Designing a minibinder against Staphylococcus Gp34

The target is Gp34, a protein from Staphylococcus, and the sequence used here may be just one domain of it. The binding site is mostly helical and mixes charged side chains with leucines and tyrosines.

Target sequence: MLRLRKETINYLESELKNYKYMDRDIERLNNKIIYPAQFKEKATLKNKQLKQLNKMKEAIENVYKTCSFDNRQFMEKYYFNNPEKLNVSGVAFKTNISKSTAYNLRNNILISLSDELGILH

The binder has 70 residues and meets the target with two helices.

Starting binder sequence: SEEEALEPFEAASRRLESLQRQAARVAARVAQGGSDEDRRELDRLLGAVQQAPYNVGQALRRWLRSDDDQ

Structure prediction before any mutation:
Amino acid sequence: MLRLRKETINYLESELKNYKYMDRDIERLNNKIIYPAQFKEKATLKNKQLKQLNKMKEAIENVYKTCSFDNRQFMEKYYFNNPEKLNVSGVAFKTNISKSTAYNLRNNILISLSDELGILH
Amino acid sequence: SEEEALEPFEAASRRLESLQRQAARVAARVAQGGSDEDRRELDRLLGAVQQAPYNVGQALRRWLRSDDDQ
Repeated sequence: MLRLRKETINYLESELKNYKYMDRDIERLNNKIIYPAQFKEKATLKNKQLKQLNKMKEAIENVYKTCSFDNRQFMEKYYFNNPEKLNVSGVAFKTNISKSTAYNLRNNILISLSDELGILH
Repeated sequence: SEEEALEPFEAASRRLESLQRQAARVAARVAQGGSDEDRRELDRLLGAVQQAPYNVGQALRRWLRSDDDQ
């Protein structure tokens, strides 16, 4: 089984947990005012981050659209709509799946997202 | 404030770019017959390069959401 670096896992899970805010974040970034004295450097940074946020949004959506029903349900309960902040085991219990199944679903999502983004394993 | 939250985001972005440049320089030395020390340094830098996007994302969101707590 392919294994992601811990740093990559932390990054990807953070992005998945923030997916529900991503449209708002993109709109806010797009609306940020660039002051004349800082124009070129800040405009370049803004544009790079807009591109990165849109790339991440598209990658998450592609994983969601192409994965199994079980993977989609896990993405929703663990990453997108987890107000109780349940860990993997808590989500497994709530959705009547084994811990092993839940960890496999998590791993599948993270690997698929890494592949969509072109991140080396 | 918005301006106060902007500086950490800019700093995180500059650090990511700096780490990428350092990794590229060390990777070039390794490709040209680098030492074991060069290979260990490259591995360390690649770990840092993969951590840095997390740090950028956190700082970006703090900047973009700085007014939500007001």

All structures here are computed, and so is every verdict on whether a mutation helps, harms or maintains binding; nothing was measured. Each variant carries one binder mutation and is compared with the best design so far, initially the starting design.

What does E3M, near the start of the binder's first helix, do? It is predicted to be neutral and is not kept. Glu3 only grazes the target's Lys42, and methionine finds no lasting contact. With so little at stake, removing the negative charge seems to cost nothing.

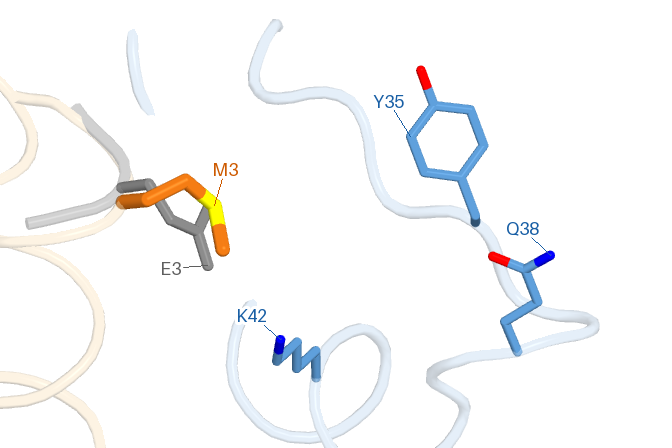
E3M beside the target's Tyr35, Gln38 and Lys42, with the old side chain gray, the new one orange and target residues blue. Throughout, dashed lines are the polar contacts of just the one model drawn; some don't hold up in repeat predictions, and the text doesn't count them.

How does S13Q, further along the first helix, fare? Predicted binding stays about the same, so serine remains. Both side chains rest against the target's Leu45, and the longer glutamine also forms a hydrogen bond with the target's Gln49. That bond may simply replace ones the two amides would otherwise make with water.

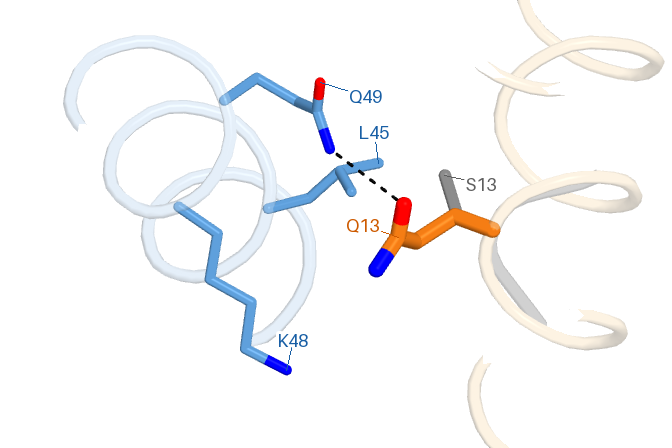
S13Q with the target's Leu45, Lys48 and Gln49.

What follows from L6I, which moves a side-chain branch in the first helix? The mutation is predicted to be neutral and is set aside. Leu6 lies against the target's Lys42, whereas isoleucine makes no consistent contact. The binder's Glu10 now packs against that lysine, which may make up for the loss.

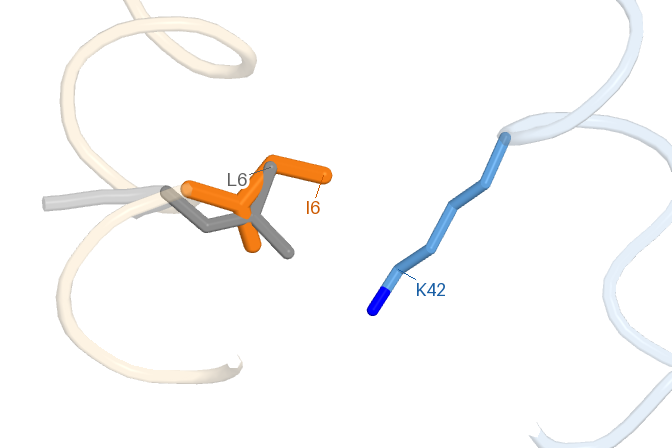
L6I next to the target's Lys42.

What is the effect of G57P in the binder's second helix? It is predicted to be strongly deleterious, and glycine stays. Gly57 just brushes the target's Glu15, and the proline variant cannot be placed on the target with confidence. Proline lacks the amide hydrogen needed for a helical hydrogen bond, so it probably distorts this helix. Its ring may also crowd a spot where glycine needs almost no room.

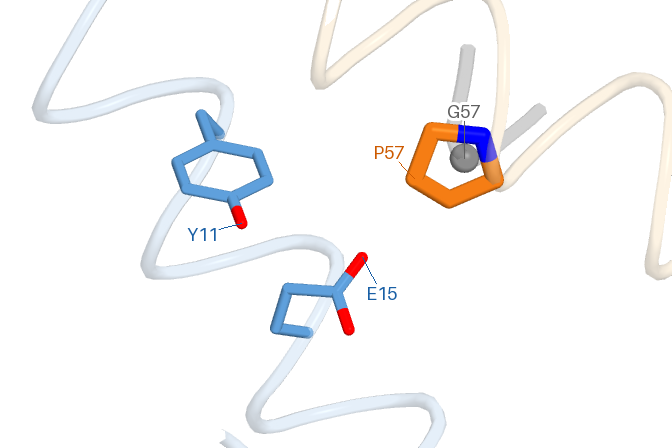
G57P with the target's Tyr11 and Glu15.

How does L64V, late in the second helix, compare? It is predicted to preserve binding and is not adopted. Leu64 nestles among the target's Asp25, Arg28, Leu29 and Lys32, with a backbone hydrogen bond to Arg28. The shorter valine retains only the packing with Asp25 and Leu29. Neighbors may compensate: the binder's Leu60 now reaches the target's Leu29, and its Trp63 gains a backbone hydrogen bond to the target's Lys32.

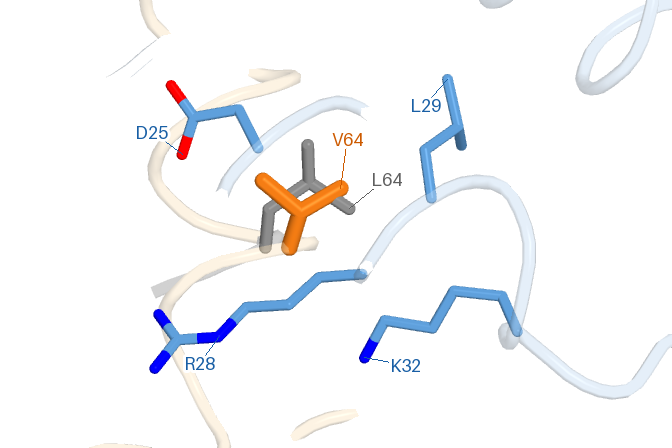
L64V among the target's Asp25, Arg28, Leu29 and Lys32.

What happens with E10L, which removes a charge from the first helix? The variant is predicted to bind about as tightly, so Glu10 stays. Glutamate forms a salt bridge with the target's Lys42, and leucine packs against the same lysine instead. Lysine offers a hydrocarbon stem as well as a charged tip, which may be why either partner serves.

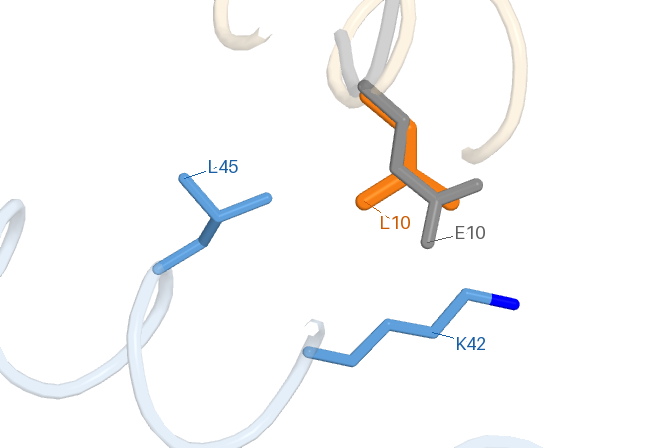
E10L with the target's Lys42 and Leu45.

What does E3F, an aromatic ring early in the first helix, do? It is predicted to be neutral and is not carried forward. In place of glutamate's glancing contact with the target's Lys42, phenylalanine leans on the target's Tyr35, while the binder's Glu10 gains packing against Lys42. Together with E3M, this suggests a peripheral position where added contact counts for little.

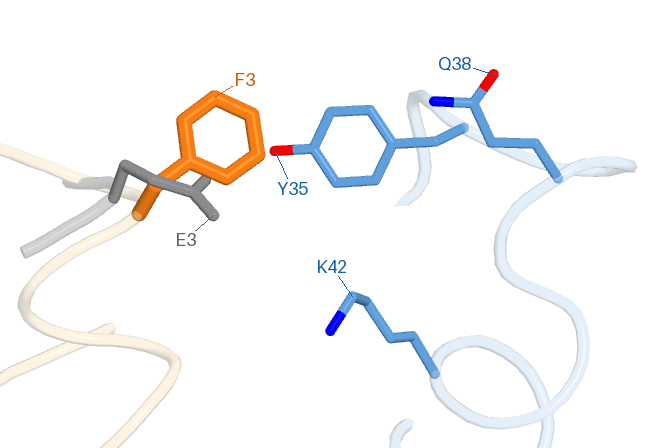
E3F with the target's Tyr35, Gln38 and Lys42.

How does L64H in the second helix turn out? It is predicted to weaken binding greatly and is dropped. Leucine's contacts with the target's Asp25, Arg28, Leu29 and Lys32 give way to a complex with no reliable arrangement. Since valine is tolerated, the likely problem is that a flat, polar ring fits poorly where an aliphatic side chain meets the target's Leu29.

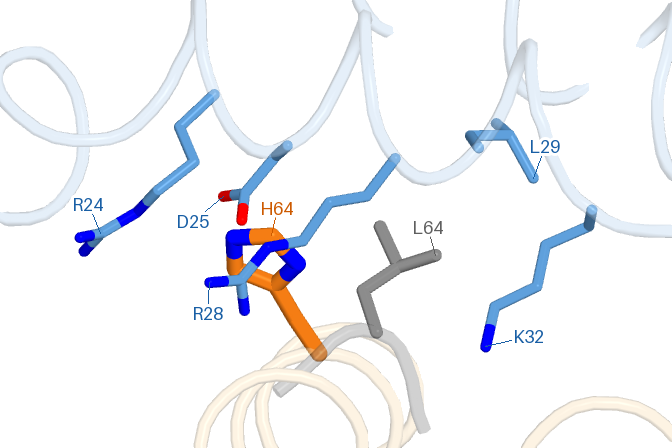
L64H, superimposed on the earlier design's pose, with the target's Arg24, Asp25, Arg28, Leu29 and Lys32.

What comes of R61H, also in the second helix? The variant is predicted to bind much more weakly, so arginine is retained. Arg61 forms a salt bridge with the target's Glu15 and packs against the target's Asn18. Histidine, shorter and mostly uncharged, makes a hydrogen bond to Asn18 but no salt bridge, and the binder's Arg65 loses its own hydrogen bond to that asparagine. Arginine's reach and charge both seem to matter.

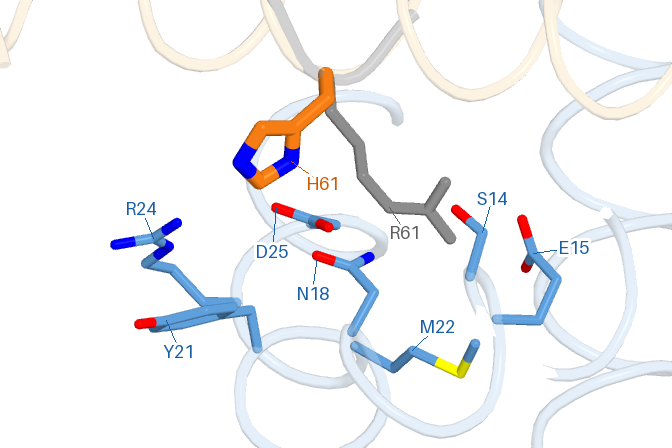
R61H with nearby target residues including Ser14, Glu15, Asn18 and Asp25.

What is the result of Q50E, which adds a negative charge to the second helix? It is predicted to be neutral, and glutamine stays. Gln50 packs against the target's Arg5 and Glu7 and forms a hydrogen bond with its Thr8. Glutamate keeps that bond and the Arg5 packing and adds a salt bridge to Arg5, but it also sits near the negative Glu7. Attraction and repulsion plausibly cancel.

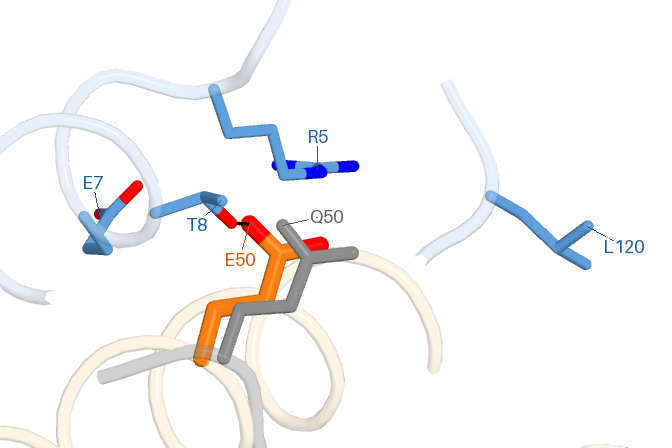
Q50E with the target's Arg5, Glu7, Thr8 and Leu120.

How does F9L in the first helix fare? It is predicted to be beneficial, and the variant becomes the best design so far. Phe9 lies against the target's Leu45 and Gln49. Leucine keeps the hydrophobic contact with Leu45, while the binder's Leu60 now meets Gln49. One reading is that the smaller side chain lets the binder's two helices settle more snugly on this part of the target.

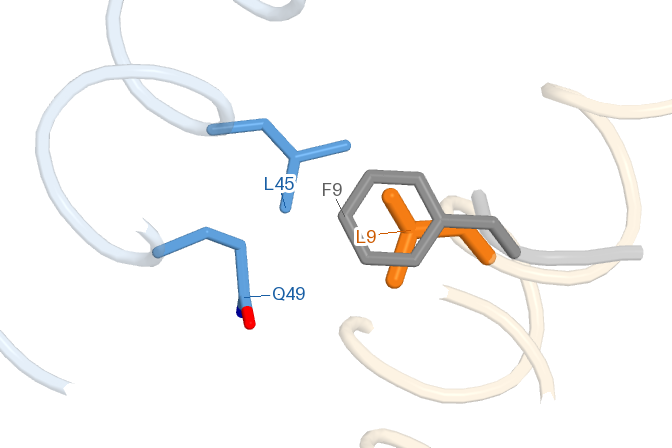
F9L with the target's Leu45 and Gln49.

What does R61Q do to the design that now carries Leu9? It is predicted to weaken binding and is not kept. Arginine's salt bridge with the target's Glu15 disappears, and glutamine only skims the target's Ser14 and Asn18. The binder's Tyr54 also loses contact with the target's Asn10. Histidine and glutamine can both form hydrogen bonds, yet neither stands in for arginine, which points to the value of the charge pair.

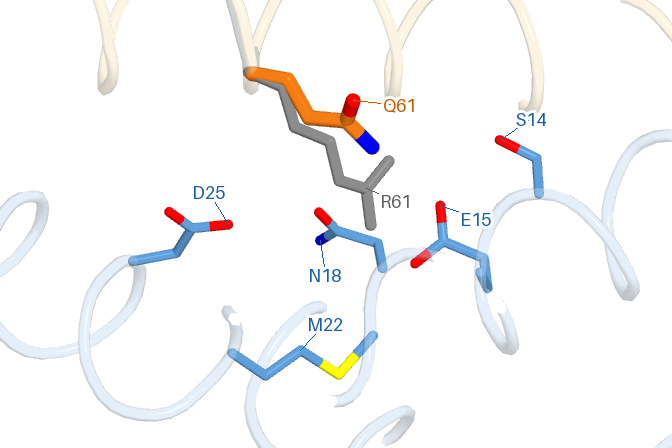
R61Q with the target's Ser14, Glu15, Asn18, Met22 and Asp25.

What about E10K, a charge reversal in the first helix? It is predicted to be neutral, so glutamate remains. In this design Glu10 packs against the target's Lys42 and Leu45 and forms a salt bridge with Lys42. Lysine makes only faint contact with the target's Glu41 and Leu45. With leucine also tolerated, this salt bridge appears dispensable, unlike the one made by the binder's Arg61.

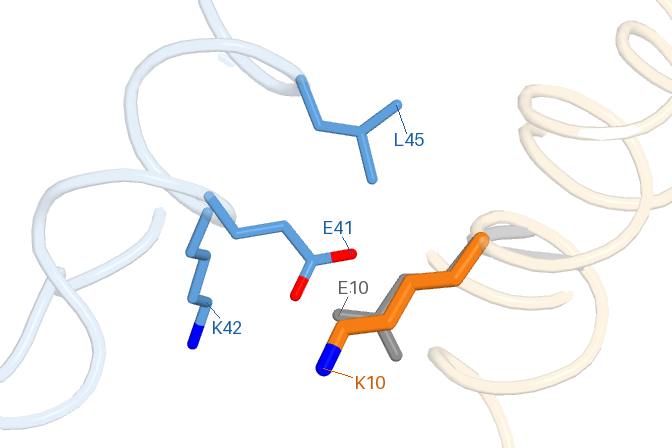
E10K with the target's Glu41, Lys42 and Leu45.

How does L64I in the second helix compare? Predicted binding is essentially unchanged, and leucine stays. Isoleucine holds on to the target's Asp25, Leu29 and Lys32 but loses leucine's contacts with Arg28. The binder's Leu60 gains the target's Leu29, and its Trp63 gains packing with the target's Ile34 and a backbone hydrogen bond to Lys32. Further away, the binder's Tyr54 leaves the target's Asn10. As with valine, the interface seems able to adjust around a different aliphatic shape.

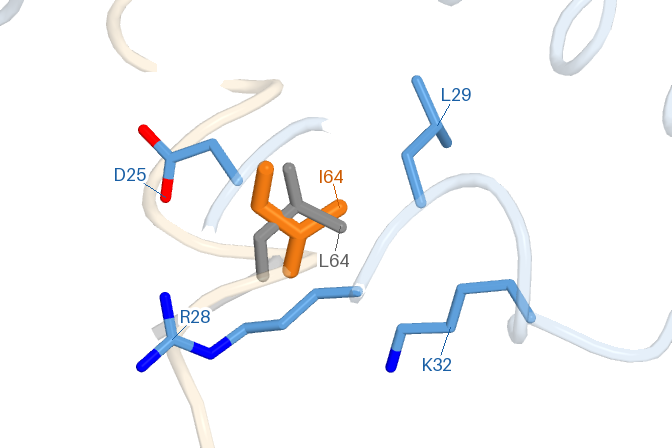
L64I among the target's Asp25, Arg28, Leu29 and Lys32.

What follows from D43E, which lengthens an acidic side chain early in the second helix? The mutation is predicted to be neutral and is left behind. Asp43 makes a salt bridge and a backbone hydrogen bond with the target's Arg5, and glutamate keeps only the salt bridge. A flexible arginine can probably meet an acid of either length.

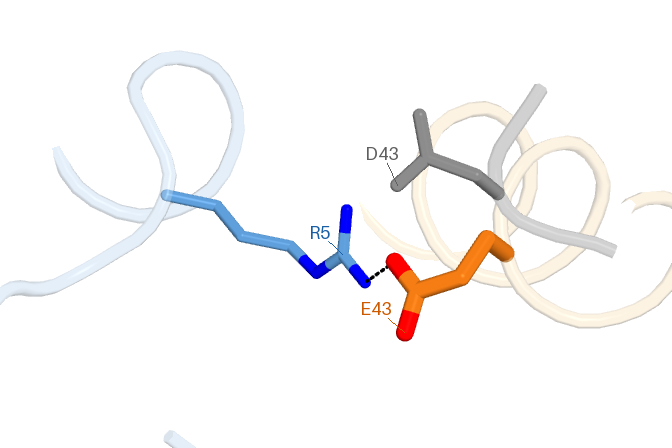
D43E beside the target's Arg5.

What is the effect of Q50S in the second helix? The variant is predicted to bind more tightly and becomes the best design so far, carrying Leu9 and Ser50. Both glutamine and serine pack against the target's Glu7 and form a hydrogen bond with its Thr8, so the contacts do not explain the gain. Serine may make that bond with less loss of side-chain freedom, though this is only an inference.

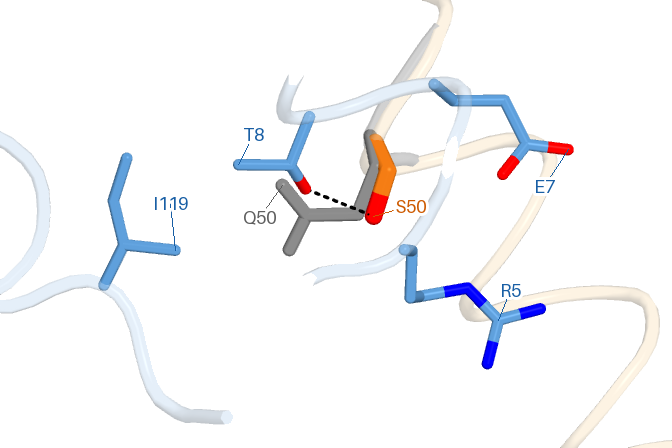
Q50S with the target's Arg5, Glu7, Thr8 and Ile119.

How does P53A, in the middle of the second helix, turn out? It is predicted to strengthen binding and joins Leu9 and Ser50 in the best design so far. Proline and alanine both rest against the target's Tyr11, so the differences lie elsewhere. The binder's Leu46 now packs against the target's Arg5 and Leu120, and its Ser50 against the target's Thr8, although its Glu3 loses a salt bridge with the target's Lys42. Alanine favors helices and can restore a backbone hydrogen bond, which probably seats the preceding turns better.

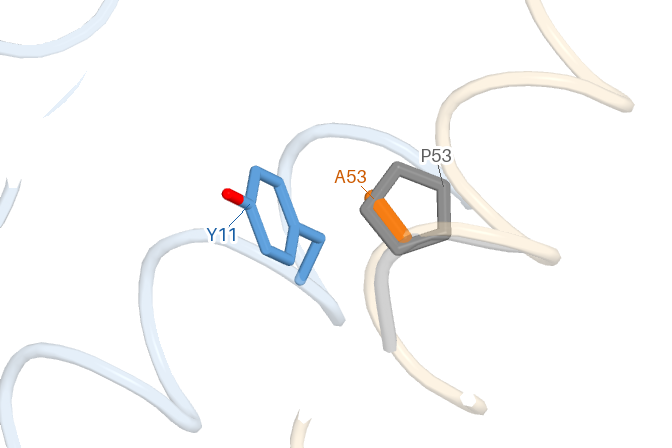
P53A against the target's Tyr11.

What does S50M do in this updated second helix? It is predicted to be neutral, and serine is retained. Methionine gives up serine's hydrogen bond to the target's Thr8, keeps the packing with Glu7 and Thr8, and extends to the target's Tyr11 and Ile119. The binder's Gln51 loses contact with the target's Glu7. Hydrophobic contact seems to offset these losses, so neither small size nor the hydrogen bond looks essential here.

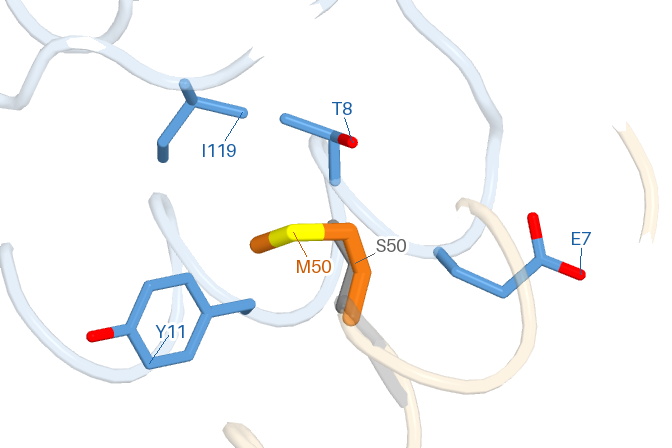
S50M with the target's Glu7, Thr8, Tyr11 and Ile119.

What happens with W63Y, an exchange of aromatic rings late in the second helix? It is predicted to leave binding about the same and is not adopted. Trp63 covers the target's Leu29 and Lys32, while the smaller tyrosine meets only Lys32. A ring against that lysine may be enough, perhaps because the binder's Leu64 also packs against Leu29.

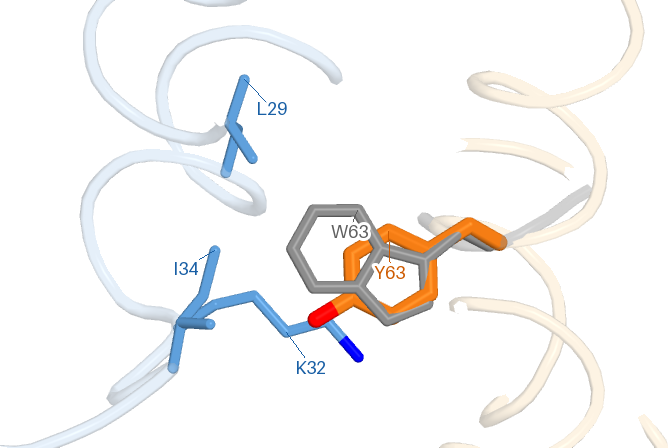
W63Y with the target's Leu29, Lys32 and Ile34.

The best design overall combines F9L, Q50S and P53A. It is predicted to bind much more tightly than the starting design, and its interface is modelled with confidence.

Final binder sequence: SEEEALEPLEAASRRLESLQRQAARVAARVAQGGSDEDRRELDRLLGAVSQAAYNVGQALRRWLRSDDDQ

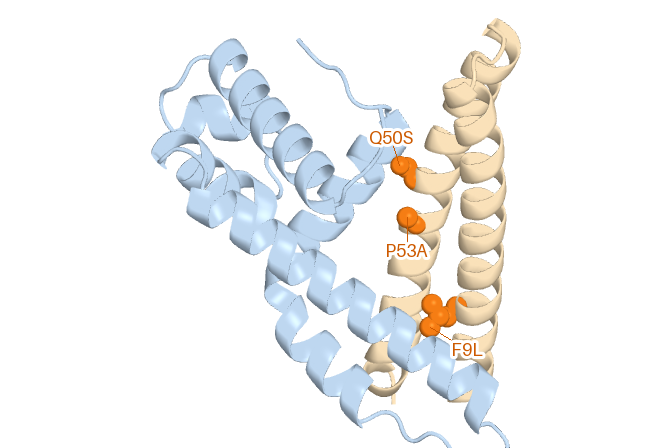
The final complex, with the target pale blue, the binder pale orange and the side chains that differ from the start as orange spheres.

The predictions favor an uninterrupted second helix in the binder, carrying a few well-matched side chains. Position 61 does best with arginine, paired with the target's Glu15. Position 64 suits an aliphatic residue against the target's Leu29, whether leucine, isoleucine or valine, and position 63 accepts tryptophan or tyrosine against the target's Lys32. Alanine is favored at 53, facing the target's Tyr11. At 50, serine is preferred to glutamine beside the target's Glu7 and Thr8, and methionine does about as well as serine. Either acid serves at 43, opposite the target's Arg5. The binder's Tyr54 lies on the target's Tyr11, and its Arg65 and Asp68 pair with the target's Asp25 and Arg28, but these positions are not varied, so their importance is untested.

In the binder's first helix, the predictions favor leucine over phenylalanine at position 9, against the target's Leu45, while positions 3, 6, 10 and 13 tolerate the substitutions tried. They argue against proline at 53 or 57, histidine at 64, and histidine or glutamine at 61. They also suggest that an extra hydrogen bond or salt bridge is not enough by itself, since the predicted gains all come from mutations that keep a key contact while using a smaller side chain.